The target was an EfeO-type cupredoxin-like domain-containing protein from Pseudomonadota.

Target sequence: MKRAWLMVLALGLASANVLAEELPVYRLELKDGKLNPARLQVAAGKKFKIELVNSGKTPVEFESTPLRKEKVLGPGADSFVVIQPLSPGEYKFFDEFHMATAQGVIVAK

Starting nanobody, numbered sequentially: QVQLQESGGGLVQAGGSLRLSCAASGSSIRYRAFGWYRQAPGKEREFVAGISSRGRTVYADSVKGRFTISRDNDTVYLQMNSLKPEDTAVYYCAALPQEGQRYGGPENYWGQGTQVTVSS

Predicted complex (target, then binder):
């Protein structure tokens, strides 16, 4: 009875840890043609989330051809994208509403 | 170079509709993002609606559900429904830079604007 109880608690904690396993979260601010950061370093081989923040007065976009992602945000909006595990390398992204200044890269290592 | 000419503005009663057109000419127009902006007297120019080169749309909160941006090859449209007196402004079309223009050209190309007046 005591051993079975301890094993149930251990399995419960392990299950909770798996269900509560945090998705790595990175933040990208897009503000009227400024990217912060312009080079976003992420862990290779792990699924991750990028929180997108438009803190400006114009529309912005996170667009990446190699990642097949496009998300547009109106002024003052927040959003996110979830990205499947990446091989090590560089993955370009841009904001098409500010193409002259808003070009960045995700660096997976 | 890109040239833009807006049309379709005018006087309309509150609750009415107008359709603005923006005729674009120049190189690589089909591959540019476009936007509609507006400026009321004594106020800053503000964003209204945008459309990416791939057709994704985005709207200011004040016009969501009432305005629709769309495009064909060389024309961008703004359908404005359920117009309110606070929509009164000069409306400007903007063509946004493409990748090959980050140096040596203007950031945006602008039209001359078209007046929209919504009477109460």

Every structure here was computed rather than measured, as was every gain, loss or lack of change in stability.

## Candidate 1: R32N

R32N, in the binder's CDR1, was predicted to stabilize the complex greatly. R32 had only grazed target E96, and N32 made no lasting contact, but the nanobody shifted on the target. Binder Y37 gained a hydrogen bond to the backbone of target K57, and binder S52 took over hydrogen bonding and packing at target E96 from S53 and A33.

The benefit was probably indirect, with the shorter side chain allowing a different fit. This candidate became the template, the design on which further mutations were made.

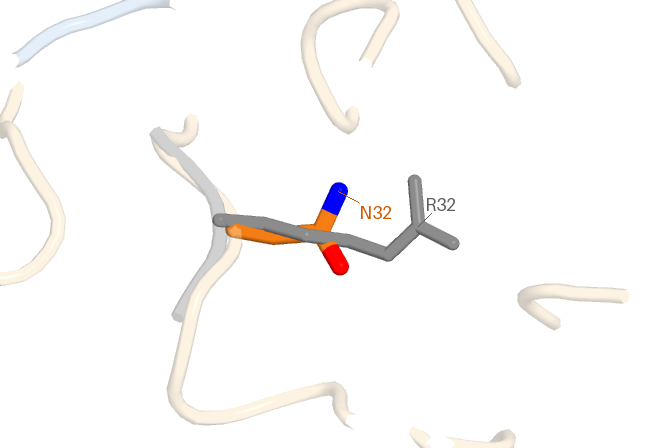
R32N, with the old binder laid onto the new pose, the old side chain gray and the new one orange; target residues, blue in close-ups, are too distant to appear here. Each close-up shows one of several predicted models, with close polar atoms joined by dashes; the description keeps to bonds found in a majority of the models.

## Candidate 2: R56S and L96V

Together, R56S in CDR2 and L96V in CDR3 were predicted to stabilize the complex. R56 had formed salt bridges with target E61 and E70 and rested against V72 and F97, whereas S56 simply hydrogen-bonded to E70. L96 had touched target T58, P59 and F97, and the smaller valine kept only F97.

The nanobody moved again. Binder A33 and S53 returned to target E96, binder S52 switched to target E70, and binder Y37 lost its hydrogen bond. Smaller side chains may have let the loops settle better, though this comparison could not apportion the credit. Both mutations entered the template.

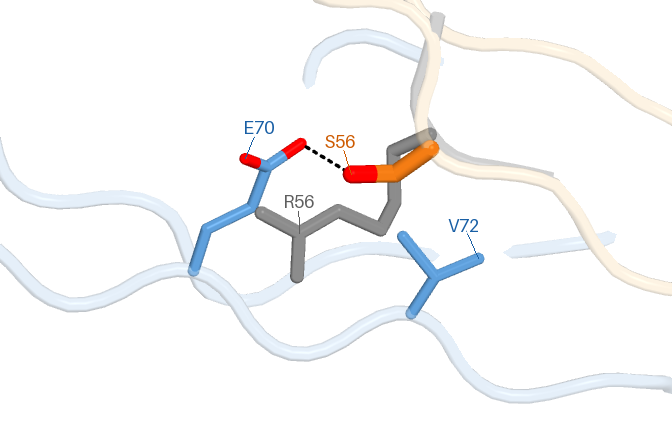
R56S beside target E70 and V72, with the old binder laid onto the new pose.

## Candidate 3: S53G

The CDR2 mutation S53G was predicted to destabilize the complex. Serine had held target E96 through both a backbone and a side-chain hydrogen bond, and glycine kept only the backbone one. New packing of binder N32 on target E96 and binder S52 on target F97 apparently did not make up for the missing hydroxyl, and glycine may also have loosened the loop. The template kept S53.

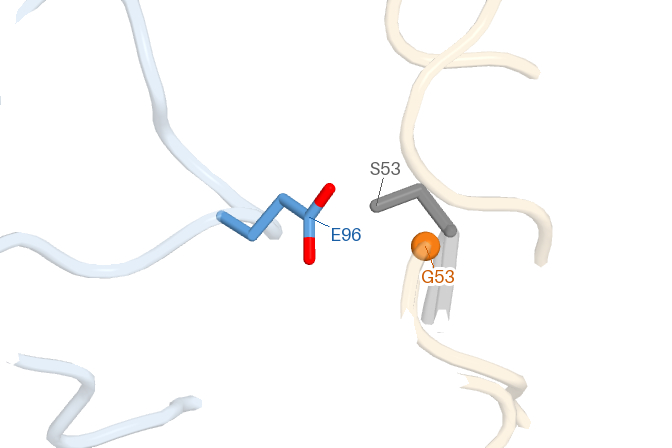
S53G next to target E96.

## Candidate 4: G50I and Q98E

Combining G50I in CDR2 with Q98E in CDR3 was predicted to destabilize the complex severely. G50 had scarcely reached target F97, while isoleucine pressed against both P59 and F97. Q98 had no regular partner, and E98 only brushed target M99. The pose changed, bringing binder S52 onto target F97 and binder E107 onto target H98, and taking binder A33 off target E96.

Bulk at position 50 may have pushed the nanobody out of place, but the added charge could not be ruled out. Neither mutation was kept.

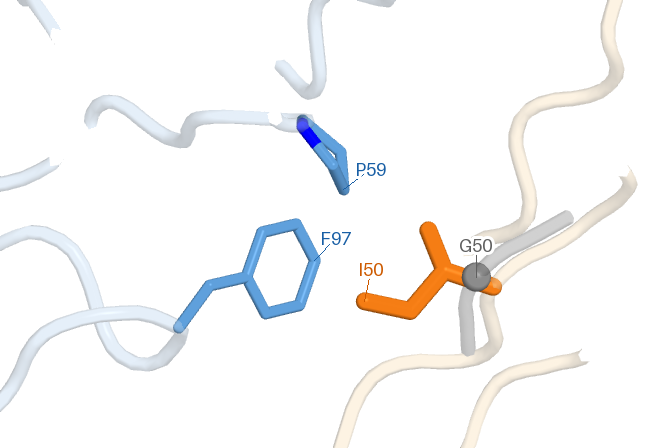
G50I with target P59 and F97.

## Candidate 5: S52T

S52T, in CDR2, was predicted to stabilize the complex. Threonine preserved serine's hydrogen bond to target E70 and added packing against target F97. Nearby, binder S56 gained contact with target V72, and binder V58 with F97.

Threonine carries a methyl group next to its hydroxyl, which plausibly suited a spot bordered by a carboxylate and an aromatic ring. S52T joined the template.

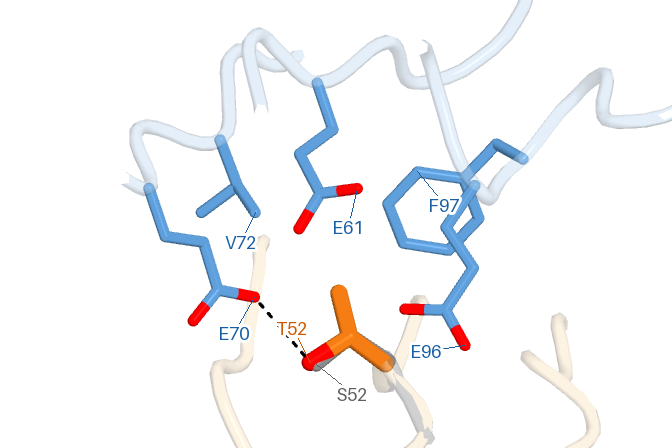
S52T among target E61, E70, V72, E96 and F97.

## Candidate 6: Y31L

Predicted stability was essentially unchanged by Y31L in CDR1. The tyrosine had only skimmed target E96, and leucine found no consistent partner. Binder N32 gained packing on E96, while binder R54 lost its salt bridge to target E70. Those changes may have been minor or may have offset each other. The template retained Y31.

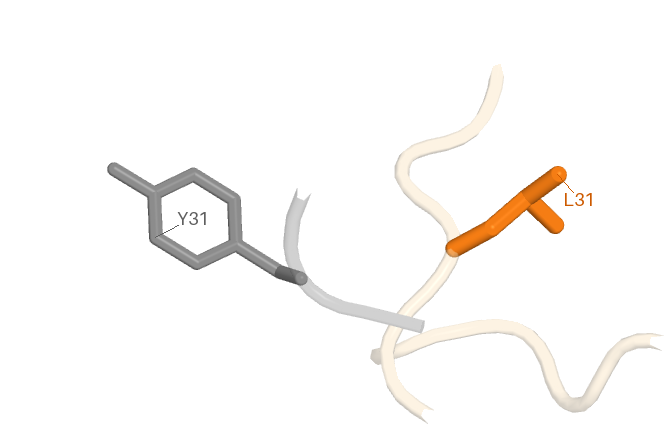
Y31L, with the old binder laid onto the new pose and no target residue near enough to draw.

## Candidate 7: Q98L

In CDR3, Q98L was predicted to neither stabilize nor destabilize the complex. Neither side chain engaged the target persistently, which probably explains why swapping polar for hydrophobic mattered so little. Binder N32 picked up contacts with target E96 and M99 to no evident benefit, and the template stayed as it was.

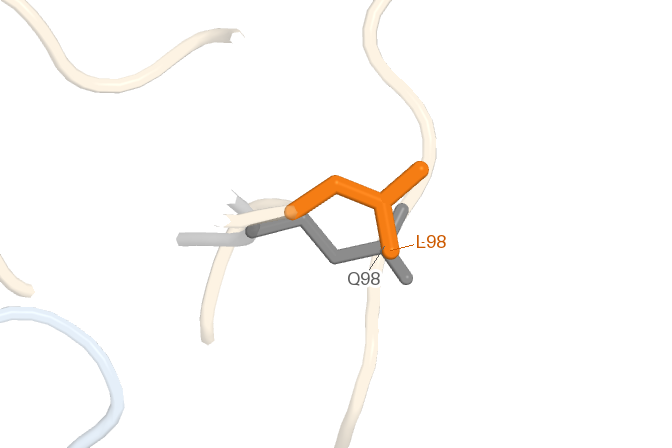
Q98L, with no target residue in drawing range.

## Candidate 8: G50L

G50L, in CDR2, was predicted to destabilize the complex greatly. Glycine had sat just within reach of target F97, but the leucine variant could not be placed reliably on the target, so its contacts were unknown. Taken with candidate 4, this suggested that position 50 had no room for a large side chain. Glycine stayed.

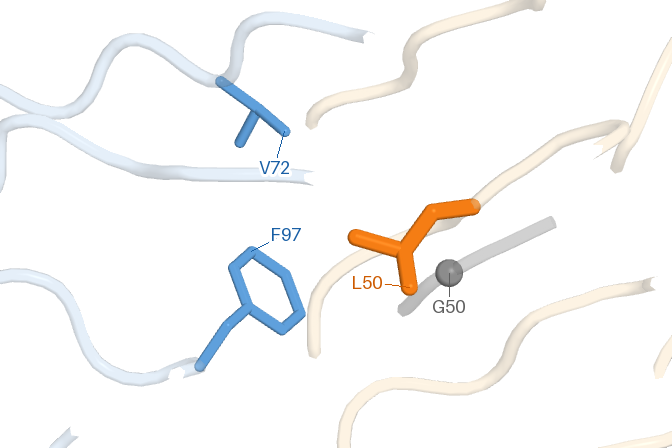
G50L with target V72 and F97.

## Candidate 9: V96L

Restoring the original CDR3 leucine with V96L was predicted to destabilize the complex sharply. Valine had packed against target F97, whereas leucine made only glancing contact with E96 and F97. The compact, beta-branched valine seemed to fit the ring better in this template. That supported a contribution from L96V in candidate 2, and V96 was retained.

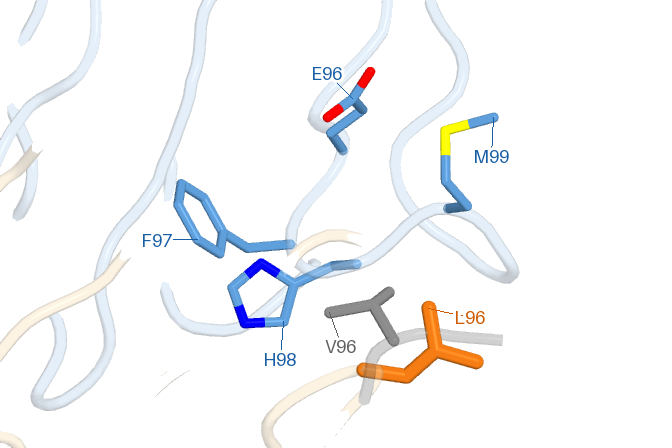
V96L near target E96, F97, H98 and M99.

## Candidate 10: Y31L and V96L

Pairing Y31L with V96L was predicted to destabilize the complex. As in candidate 6, position 31 lost its faint contact with target E96, and binder R54 lost its salt bridge to target E70. This time L96 did pack against target F97.

The single mutations pointed to V96L as the likelier cause. The preserved F97 contact may explain why the penalty was smaller than for V96L alone. The template was unchanged.

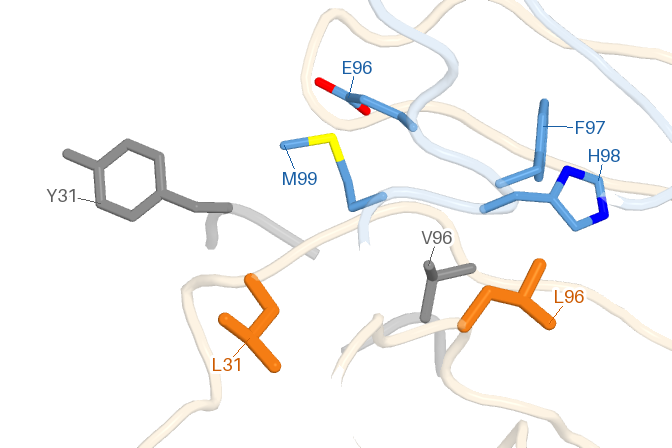
V96L and Y31L, with target E96, F97, H98 and M99.

## Candidate 11: P106L

The CDR3 mutation P106L had no appreciable effect on predicted stability. Proline had rested on target T101, and leucine lay against the neighbouring A100 instead. This looked like an even trade of one nonpolar contact for another, and the template kept proline.

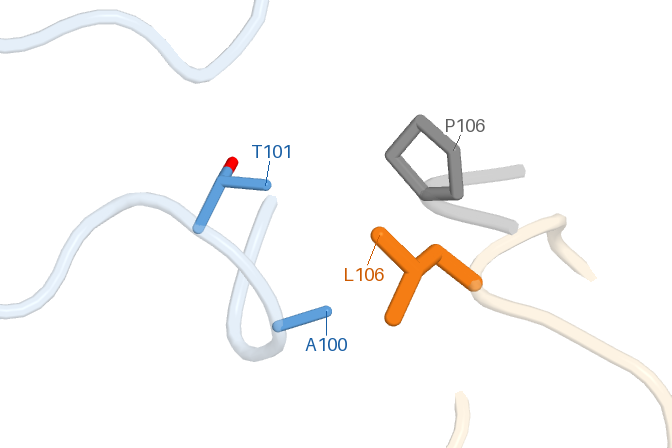
P106L beside target A100 and T101.

## Candidate 12: Y31R and S56N

With Y31R in CDR1 and S56N in CDR2, the complex was predicted to be about as stable as before. Despite its positive charge, R31 only grazed target E96, as tyrosine had. N56 kept the hydrogen bond to target E70 and packed against that residue in place of V72, so an amide appeared able to stand in for the hydroxyl. Neither mutation was carried forward.

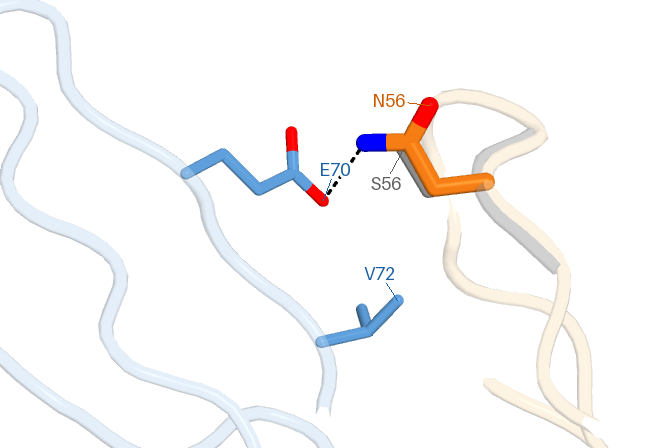
S56N with target E70 and V72.

## Candidate 13: S56K

S56K was predicted to be neutral for the complex. Lysine lay along target E70 and V72, giving up serine's hydrogen bond without forming a salt bridge. Packing by its long side chain may have compensated, but putting a positive charge near a glutamate brought no net gain. S56 remained in the template.

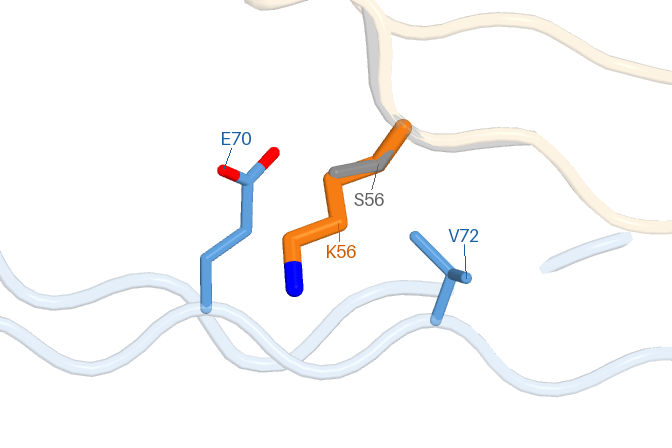
S56K alongside target E70 and V72.

## Candidate 14: Y31I and F34M

The CDR1 mutations Y31I and F34M left predicted stability about level. I31 lost tyrosine's marginal contact with target E96, and M34 touched target F97 as lightly as phenylalanine had. Binder N32 gained packing on target E96 and M99, and binder A33 gained a backbone hydrogen bond to E96. The contacts did not explain why these additions brought no benefit. Both mutations were dropped.

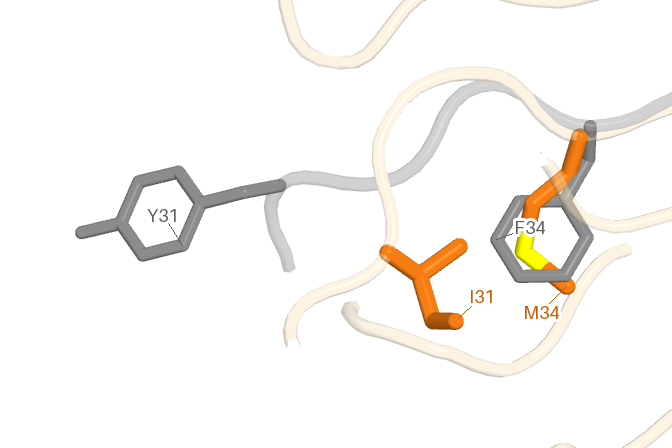
F34M and Y31I, with no target residue close enough to show.

## Candidate 15: I51V

Little change in stability was predicted for I51V in CDR2. Both residues were at the limit of contact with target F97, so shortening this beta-branched side chain by one carbon probably left the interface undisturbed. The template kept I51.

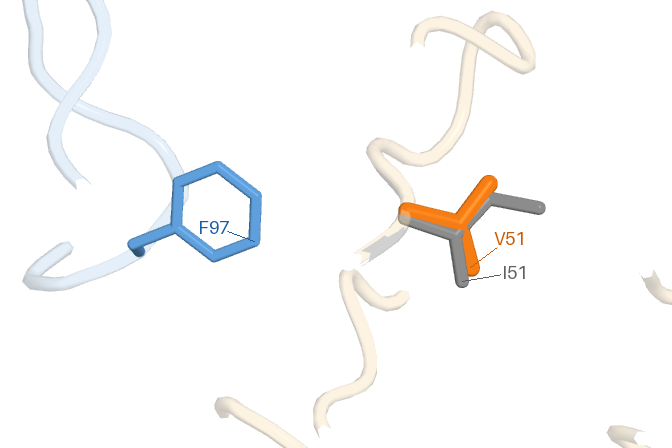
I51V near target F97.

## Candidate 16: V58M

V58M, in CDR2, was predicted to destabilize the complex strongly. Valine had nestled against target V72, L73 and F97. Methionine kept V72 and F97 but exchanged L73 for P59. Since both side chains are hydrophobic, shape was the likely problem: the longer, more flexible methionine may have fitted this patch poorly. V58 stayed.

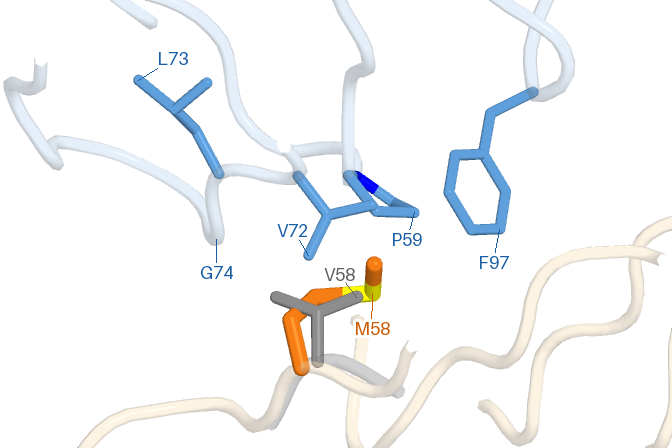
V58M among target P59, V72, L73, G74 and F97.

## Candidate 17: V96R

V96R, in CDR3, was predicted to destabilize the complex. Arginine lay against target H98 and gave up valine's packing on F97. As with leucine, a longer side chain seemed a poorer match for that ring, and this one also brought a charge to a nonpolar contact. The template kept valine.

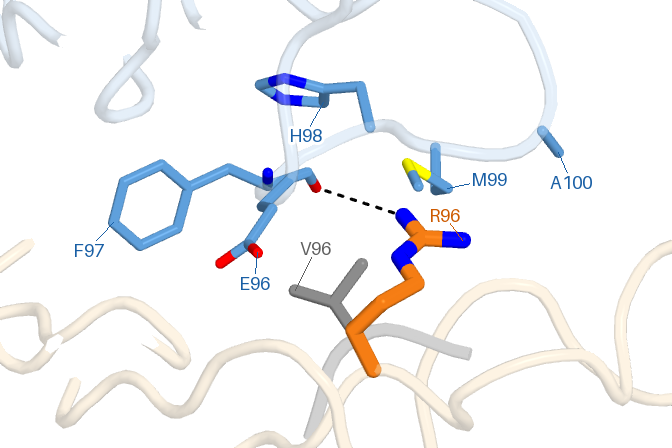
V96R with target E96, F97, H98, M99 and A100.

## The resulting design and its lessons

The best design overall was candidate 5, carrying R32N, S52T, R56S and L96V. Together these mutations were predicted to stabilize the complex greatly relative to the start, and the interface was modelled with confidence.

Final sequence: QVQLQESGGGLVQAGGSLRLSCAASGSSIRYNAFGWYRQAPGKEREFVAGITSRGSTVYADSVKGRFTISRDNDTVYLQMNSLKPEDTAVYYCAAVPQEGQRYGGPENYWGQGTQVTVSS

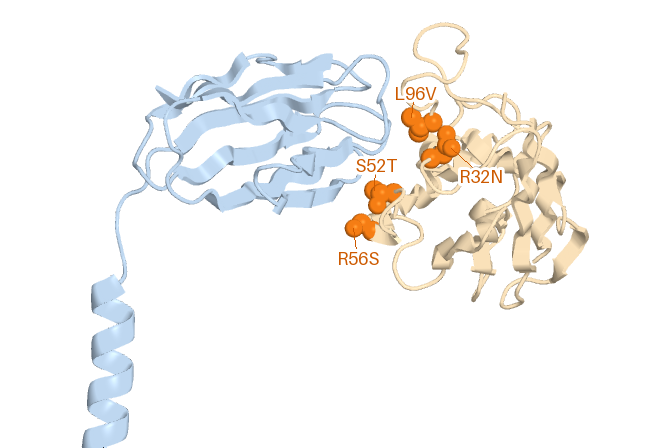
The whole final complex, with the target pale blue, the binder pale orange and side chains that differ from the start as orange spheres.

The predictions favored compact side chains around target F97 and the nearby V72 and L73. That meant valine at binder positions 58 and 96, and threonine at 52, where one residue could both touch F97 and hydrogen-bond to target E70. Binder A33 on target E96 and F97, and binder F47 on target P59 and P75, added packing, although neither was varied.

At the target's glutamates, the favored design offered hydrogen-bond donors and a positive charge. Binder S53 served target E96 better than glycine did, and the unvaried binder R54 formed salt bridges with target E63 and E70. Binder position 56 accepted serine, lysine or, in a double mutant, asparagine. Asparagine was strongly preferred to arginine at 32, apparently through its effect on the pose, while 31, 34, 51, 98 and 106 each tolerated a substitution without gain.

The changes to avoid, by these predictions, were bulk in place of binder G50, longer side chains at 58 or 96, and loss of the hydroxyl at 53.